Side-chain chemistry of a nanobody against holo-[acyl-carrier-protein] synthase

The site on bacterial holo-[acyl-carrier-protein] synthase poses a problem of mixed chemistry. Its helices and loops place hydrophobic side chains among lysines and glutamates, so a binder must cover nonpolar surface without stranding charged groups away from water.

Target sequence: MIAGMGIDIIEIERIKGVFEKRGEKFIKRVYTEDELKYCHTFAEPFTHLAARFSAKEAYYKAVGFGVISFHEIEVYNLPTGKPEIRLHGETLARWESIGSPRIHVSLSHNRLMATAVVVLEGERLNGGNGT

Starting nanobody (VHH): EVQLLESGGGEVQPGGSLRLSCAASGFRIILYAMSWYRQAPGKQREWVSTIKVLGYTEYAESVKGRFTISRDNAKNTLYLQMSSLRAEDTAVYYCARLGPIPGNGHPFEADVWGQGTLVTVKP

Folding the sequences together gives this model.
């Protein structure tokens, strides 16, 4: 069953503007090294950075228990190009503590905007054990 | 109105060092891949080094370990620190901005060039 769902949309120019202002500090705080290795191969990396940022936002909306670290939510691509999410650190531990729900992600963009949806499949997420 | 202006060239002894600068106007260099090229007398222009948008650097094998590309966002300036210079490094050095190829790009190609600065390594 669906245990949670989150959606996010972001202007690509917002990501570009933050990078222009903050540079590598922003990038290293938000993205994993493997995400940056993927994105740097494009002449216009900001579309791909924005889509990943949106996926990280959508993940936190889907779990509903607050942001720990965007760096710990990694988007990667299967050989087919299909995006997937891999978790690290405390974010991974927290996900395991709620039953390791299966994570589905989809990304889309146009010239101006990037969006992501995350669906969690498993038992319903909430703060109580229902005793 | 987009311009690149190189400086810092000159004469140097073998084993010496020079720092080339490339001041950009009309755009922000941190948002583009930026490169250095060089052209020795009678030879074709050759690639030297690139710094990509996300900060990754690449070097031609002939200069690896001797040259360092960098940029300063506050000054909107690209640099090439050259050390252990050799006679074969004598050339006019050009700064270039790399633009996307139509579509989603693939080999970056220079779309803006500077006028060049001469580096001469004495025999």

All structures and binding effects described here are computed, and none is measured. Each candidate is compared with the working design, the best variant up to that point. Mutations are always in the binder, and numbering runs sequentially along each chain rather than by an antibody scheme.

1. Tyr56Lys replaces a CDR2 ring that rests against target Lys37 and His40. The mutation leaves the predicted hold on the target looser. The candidate has no reliable pose, but losing the ring's broad contact surface is a plausible cause.

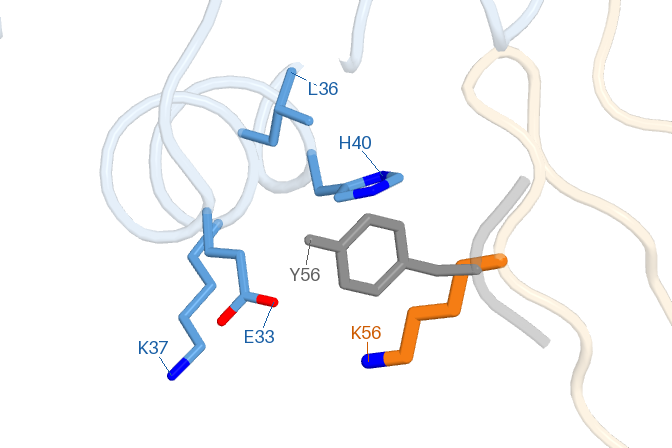
Tyr56Lys near target Glu33, Leu36, Lys37 and His40, with the old side chain gray, the new one orange and target residues blue. The close-ups each come from a single predicted structure, whose polar contacts are dashed; some don't hold up in repeat predictions, and the text doesn't count them.

2. Ile30Asn + Tyr56Asn changes a CDR1 contact with target Phe19 and Glu20, along with the ring against Lys37 and His40. The pair is a large downgrade to predicted binding, and its placement is uncertain. Short amides probably replace nonpolar packing poorly, though the two effects cannot be separated.

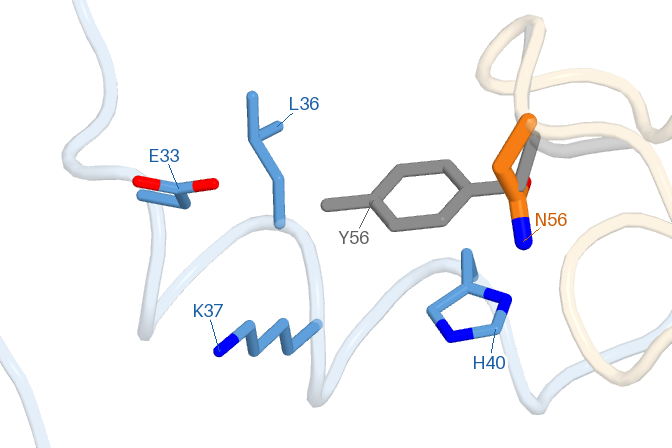
Tyr56Asn, laid onto the earlier design's pose, near target Leu36, Lys37 and His40.

3. Pro100Phe exchanges a CDR3 proline that grazes target Ala43 for an aromatic residue. The result is a loss in computed affinity. No dependable structure emerges; proline may help shape the loop, or phenylalanine may be too bulky.

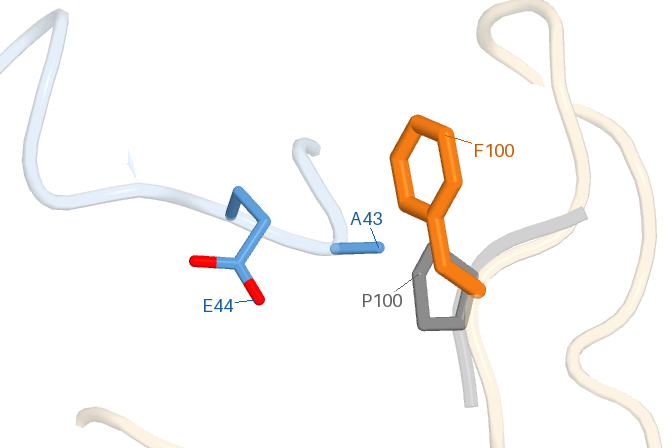
Pro100Phe beside target Ala43 and Glu44.

4. Lys52Gly removes a CDR2 side chain in marginal contact with target His40. Following the mutation, predicted binding is sharply reduced, with no settled pose. So faint a contact does not explain the loss, which may instead reflect a less well supported CDR2.

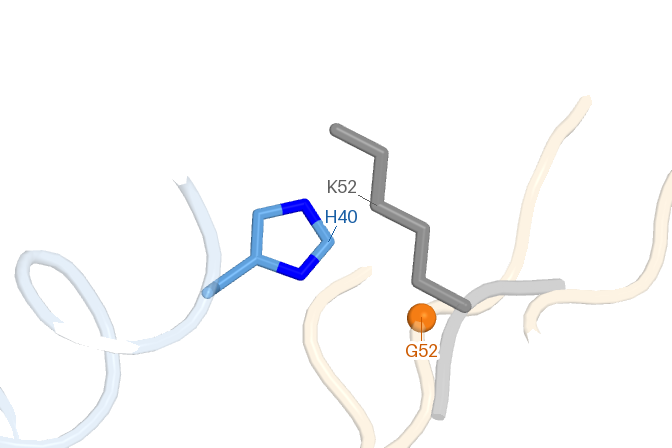
Lys52Gly beside target His40.

5. Gly55Val adds a branched side chain where CDR2 just reaches target Glu24. The modelled grip loosens, and the binding geometry is unresolved. Glycine may permit a backbone turn that valine disfavors.

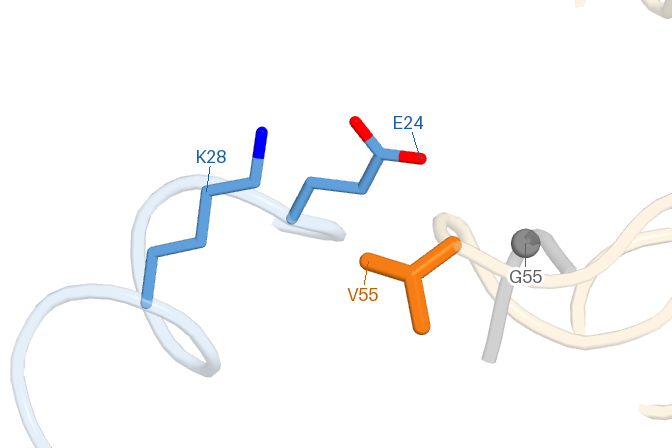
Gly55Val, laid onto the earlier design's pose, near target Glu24 and Lys28.

6. Pro107Gly alters a CDR3 residue with no consistent target contact. It counts as an upgrade to predicted binding and enters the working design. Gly107 only brushes target Ala43, but binder Gly105 gains a backbone-to-backbone hydrogen bond with that residue. Binder His106 now lies against target Thr41 and hydrogen-bonds to its backbone. Removing proline's constraint probably lets these neighbors settle onto the target.

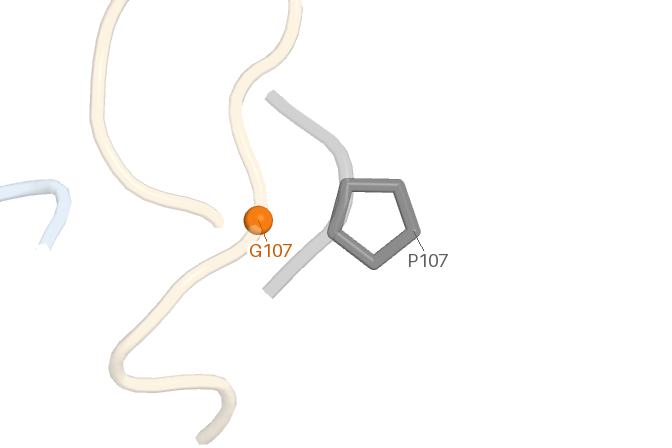
Pro107Gly, with no target residue close enough to be drawn.

7. Val53Phe + His106Val changes the valine against target Phe19, Pro45 and Phe46, and the histidine that bonds to Thr41 and contacts Phe42. Computed affinity falls steeply, leaving no trustworthy pose. Crowding at position 53, loss of the histidine's hydrogen bond, or both could be responsible.

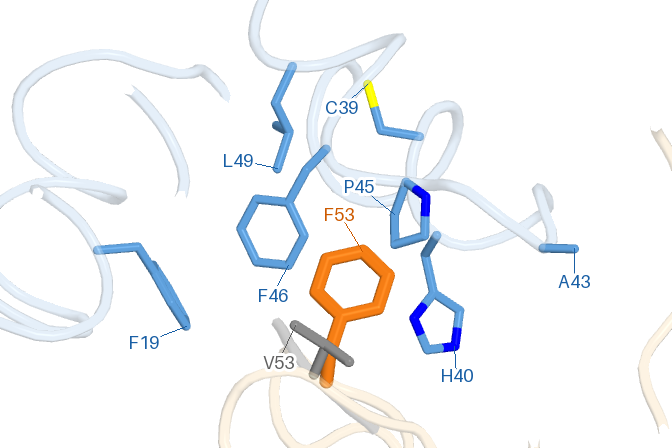
Val53Phe among target residues including Phe19, Pro45 and Phe46.

8. Leu54Asn replaces a CDR2 leucine nestled among target Phe19, Ile27, Cys39, His40, Pro45 and Leu49. Predicted binding is greatly reduced, and the binder cannot be placed with confidence. This largely nonpolar pocket likely offers an amide little in return for the water it must shed.

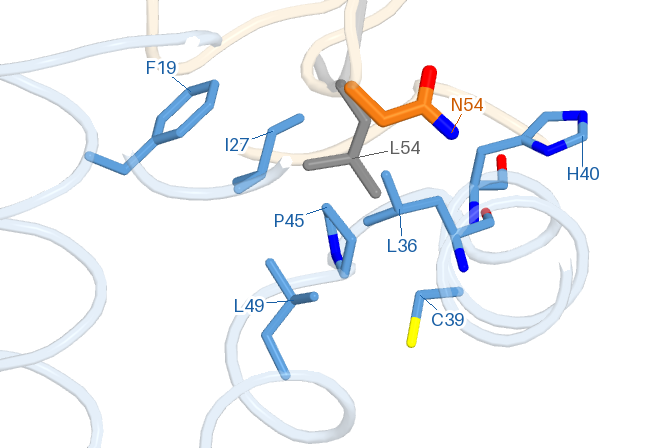
Leu54Asn, laid onto the earlier design's pose, among target Phe19, Ile27, Cys39, His40, Pro45 and Leu49.

9. Tyr56Glu replaces a ring that now contacts target Leu36, Lys37 and His40 and hydrogen-bonds to the Lys37 backbone. The predicted hold becomes much looser, without a clear pose. Any attraction to the target lysine apparently fails to make up for the ring.

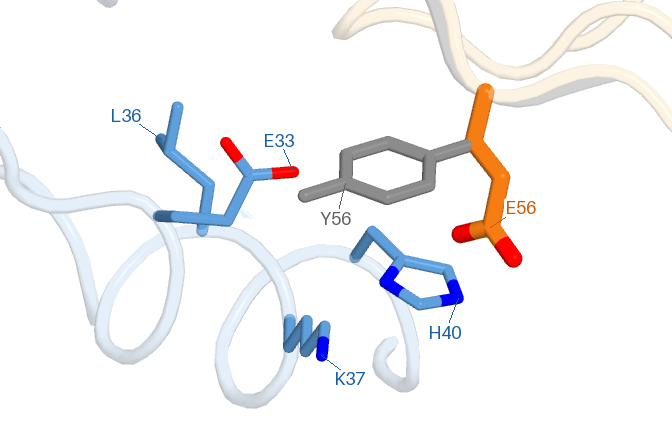
Tyr56Glu, laid onto the earlier design's pose, near target Glu33, Leu36, Lys37 and His40.

10. Ile30Phe enlarges the hydrophobic residue against target Phe19 and Glu20. This is a major downgrade to modelled binding. The new contacts are uncertain, but the result suggests that shape matters here as well as hydrophobicity.

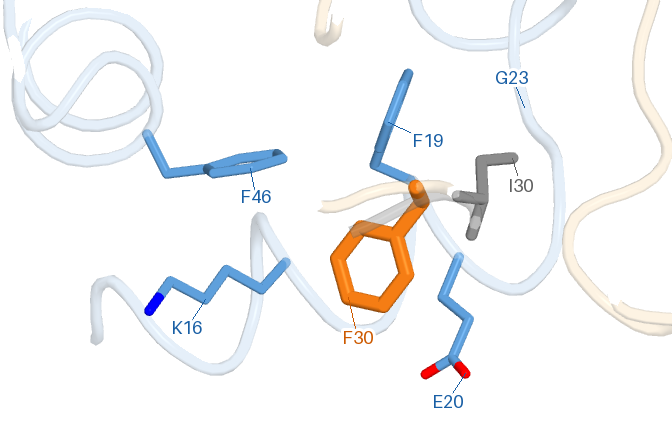
Ile30Phe near target Lys16, Phe19, Glu20, Gly23 and Phe46.

11. Gly105Glu adds a side chain to the CDR3 residue whose backbone bonds to that of target Ala43. The candidate gains predicted affinity and becomes the working design. Glu105 keeps the hydrogen bond and also lies against target Phe42. The benefit plausibly comes from this added packing, since no salt bridge appears.

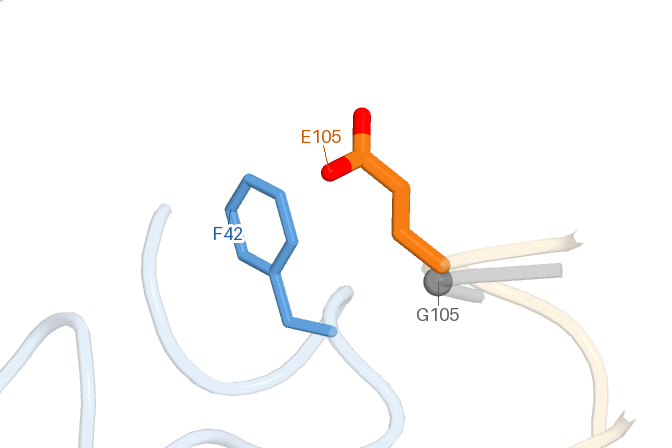
Gly105Glu beside target Phe42.

12. Ile30Tyr puts a phenol ring in place of the isoleucine against target Phe19 and Glu20. Expected binding is strongly reduced, and no convincing arrangement is found. As with phenylalanine, the ring may fit poorly against the target helix.

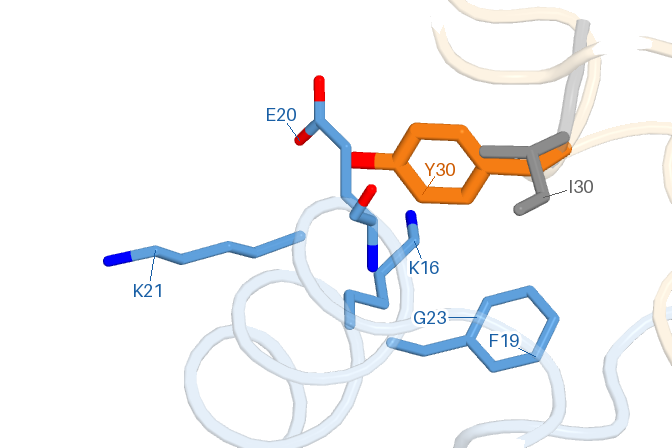
Ile30Tyr, laid onto the earlier design's pose, near target Lys16, Phe19, Glu20 and Gly23.

13. Leu54Gly + His106Phe removes the leucine from the target pocket around Phe19 and Leu49 and replaces the histidine against Thr41 and Phe42. The computed hold is far looser and the pose indeterminate. Glycine cannot fill the pocket and a phenyl ring cannot make the histidine's hydrogen bond, so either may contribute.

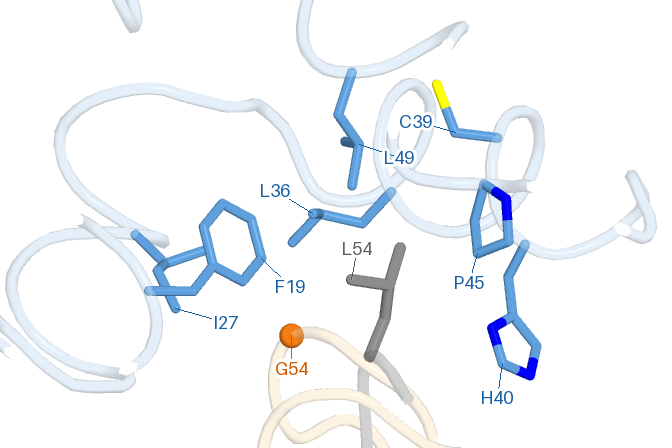
Leu54Gly among target Phe19, Ile27, Cys39, His40, Pro45 and Leu49.

14. Val53Met lengthens the side chain touching target Phe19, Pro45 and Phe46. It is roughly neutral for predicted binding, and the working design keeps valine. Met53 contacts Pro45 and Phe46 but no longer Phe19, suggesting that a flexible nonpolar chain is accommodated without net benefit.

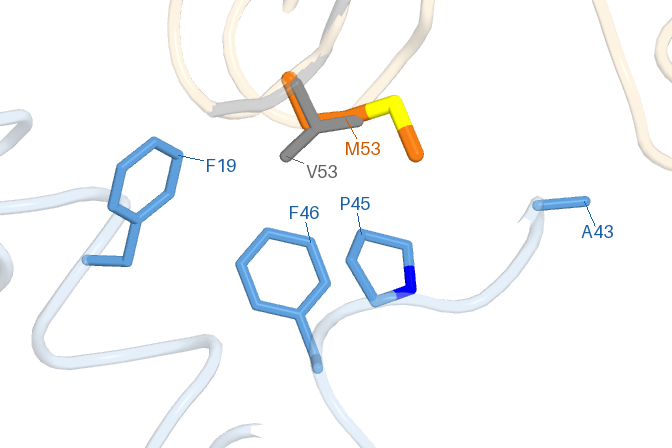
Val53Met near target Phe19, Ala43, Pro45 and Phe46.

15. Leu31Asn places an amide where a CDR1 leucine meets target Glu20 and Phe46. The candidate shows a large loss in computed affinity and has no well-defined pose. Asparagine is probably a poor cover for the target's aromatic ring.

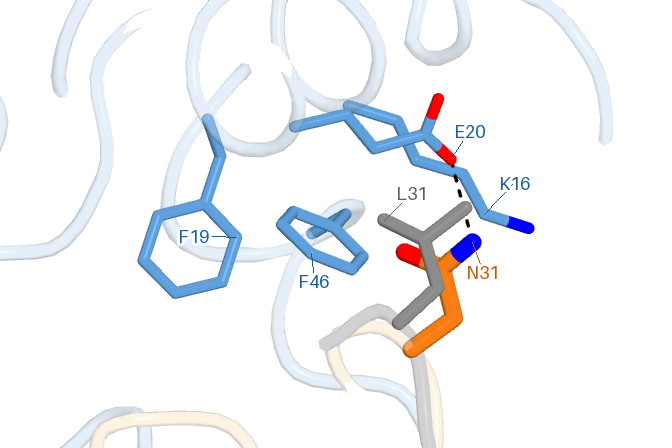
Leu31Asn near target Lys16, Phe19, Glu20 and Phe46.

16. Gly99Lys + Phe108Leu changes a CDR3 glycine with no lasting target contact and a phenylalanine against target Ala43. Predicted binding is enhanced, and both mutations carry forward. Leu108 keeps the Ala43 contact, while Lys99 finds no steady partner on the target. Elsewhere, binder Lys52 gains a hydrogen bond to the backbone of target His40, and binder Pro100 settles against Ala43. This suggests an adjustment of the loops, which cannot be assigned to either mutation alone.

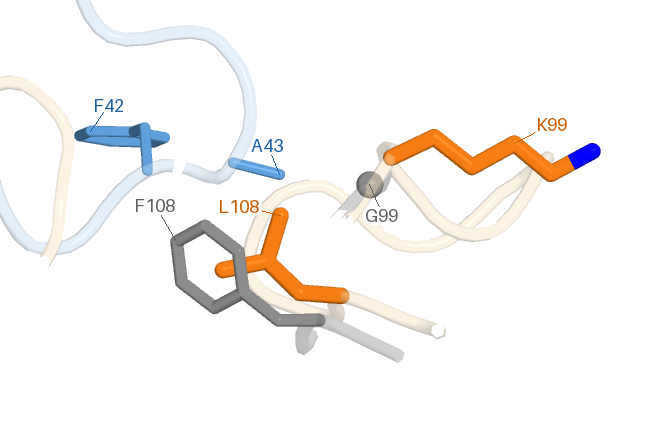
Gly99Lys + Phe108Leu, with target Phe42 and Ala43.

17. Tyr56Gln replaces the ring, which in this working design rests on target Leu36 and His40. The modelled hold becomes much weaker. Gln56 touches and hydrogen-bonds to His40 but misses Leu36. Binder Lys52 also loses its bond to target His40, and binder Pro100 its contact with target Glu44. The new hydrogen bond seems a poor exchange for the ring's packing.

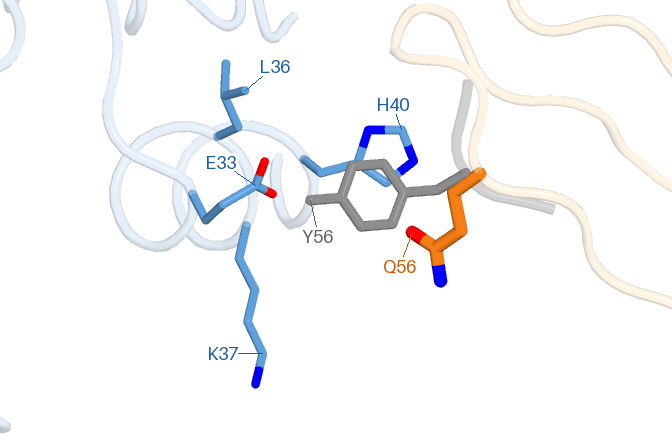
Tyr56Gln near target Glu33, Leu36, Lys37 and His40.

18. Leu54Thr + Gly107Ile changes the leucine among target Phe19, Cys39, His40, Pro45 and Leu49, and the glycine that skims Ala43. Together they are a severe downgrade to predicted binding. Thr54 reaches only His40, Ile107 still hardly meets Ala43, and binder Ile30 loses contact with target Glu20. An underfilled pocket is a likely cause, although a stiffer CDR3 may contribute.

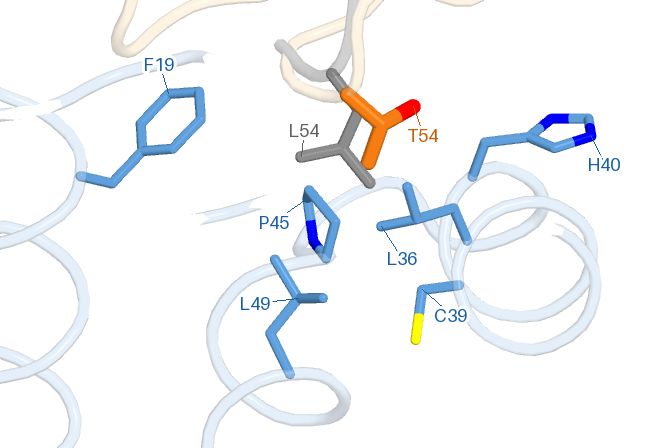
Leu54Thr near target Phe19, Cys39, His40, Pro45 and Leu49.

The best design in the series is candidate 16, which carries Gly99Lys + Gly105Glu + Pro107Gly + Phe108Leu and ranks far above the start in predicted binding.

Its sequence: EVQLLESGGGEVQPGGSLRLSCAASGFRIILYAMSWYRQAPGKQREWVSTIKVLGYTEYAESVKGRFTISRDNAKNTLYLQMSSLRAEDTAVYYCARLKPIPGNEHGLEADVWGQGTLVTVKP

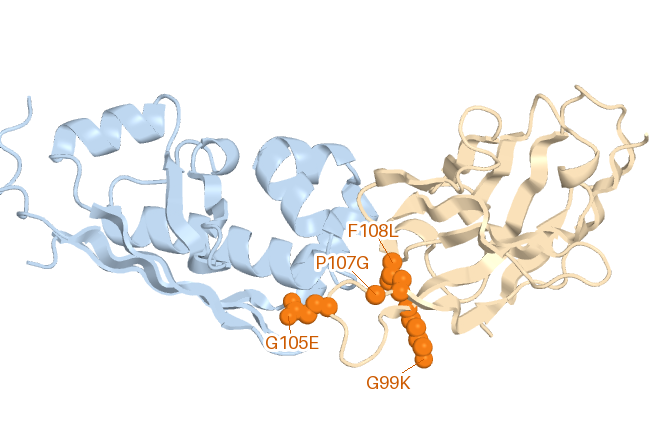
The whole final complex, with the target pale blue, the binder pale orange and side chains that differ from the start as orange spheres.

For this target, the predictions favor an aliphatic core on CDR1 and CDR2. Binder Leu54 fills the pocket lined by target Phe19, Cys39, His40, Pro45 and Leu49, while binder Ile30, Leu31 and Val53 cover the patch around target Phe19 and Phe46. Methionine is tolerated at position 53. Beside this core, the preferred binder residues are tyrosine at 56, glycine at 55 and lysine at 52, which bonds to the backbone of target His40.

In CDR3, the predictions favor a loop that follows target Thr41 to Glu44. Glycine at binder position 107 appears to let Glu105 and His106 hydrogen-bond to the target backbone and rest against target Phe42. Binder Pro100 is best retained, and Lys99 and Leu108 are supported only as a pair. The computed results argue against aromatic rings at binder positions 30 and 100, small or polar replacements for Leu54, asparagine at 31, glycine at 52, valine at 55, and charged or amide side chains in place of Tyr56.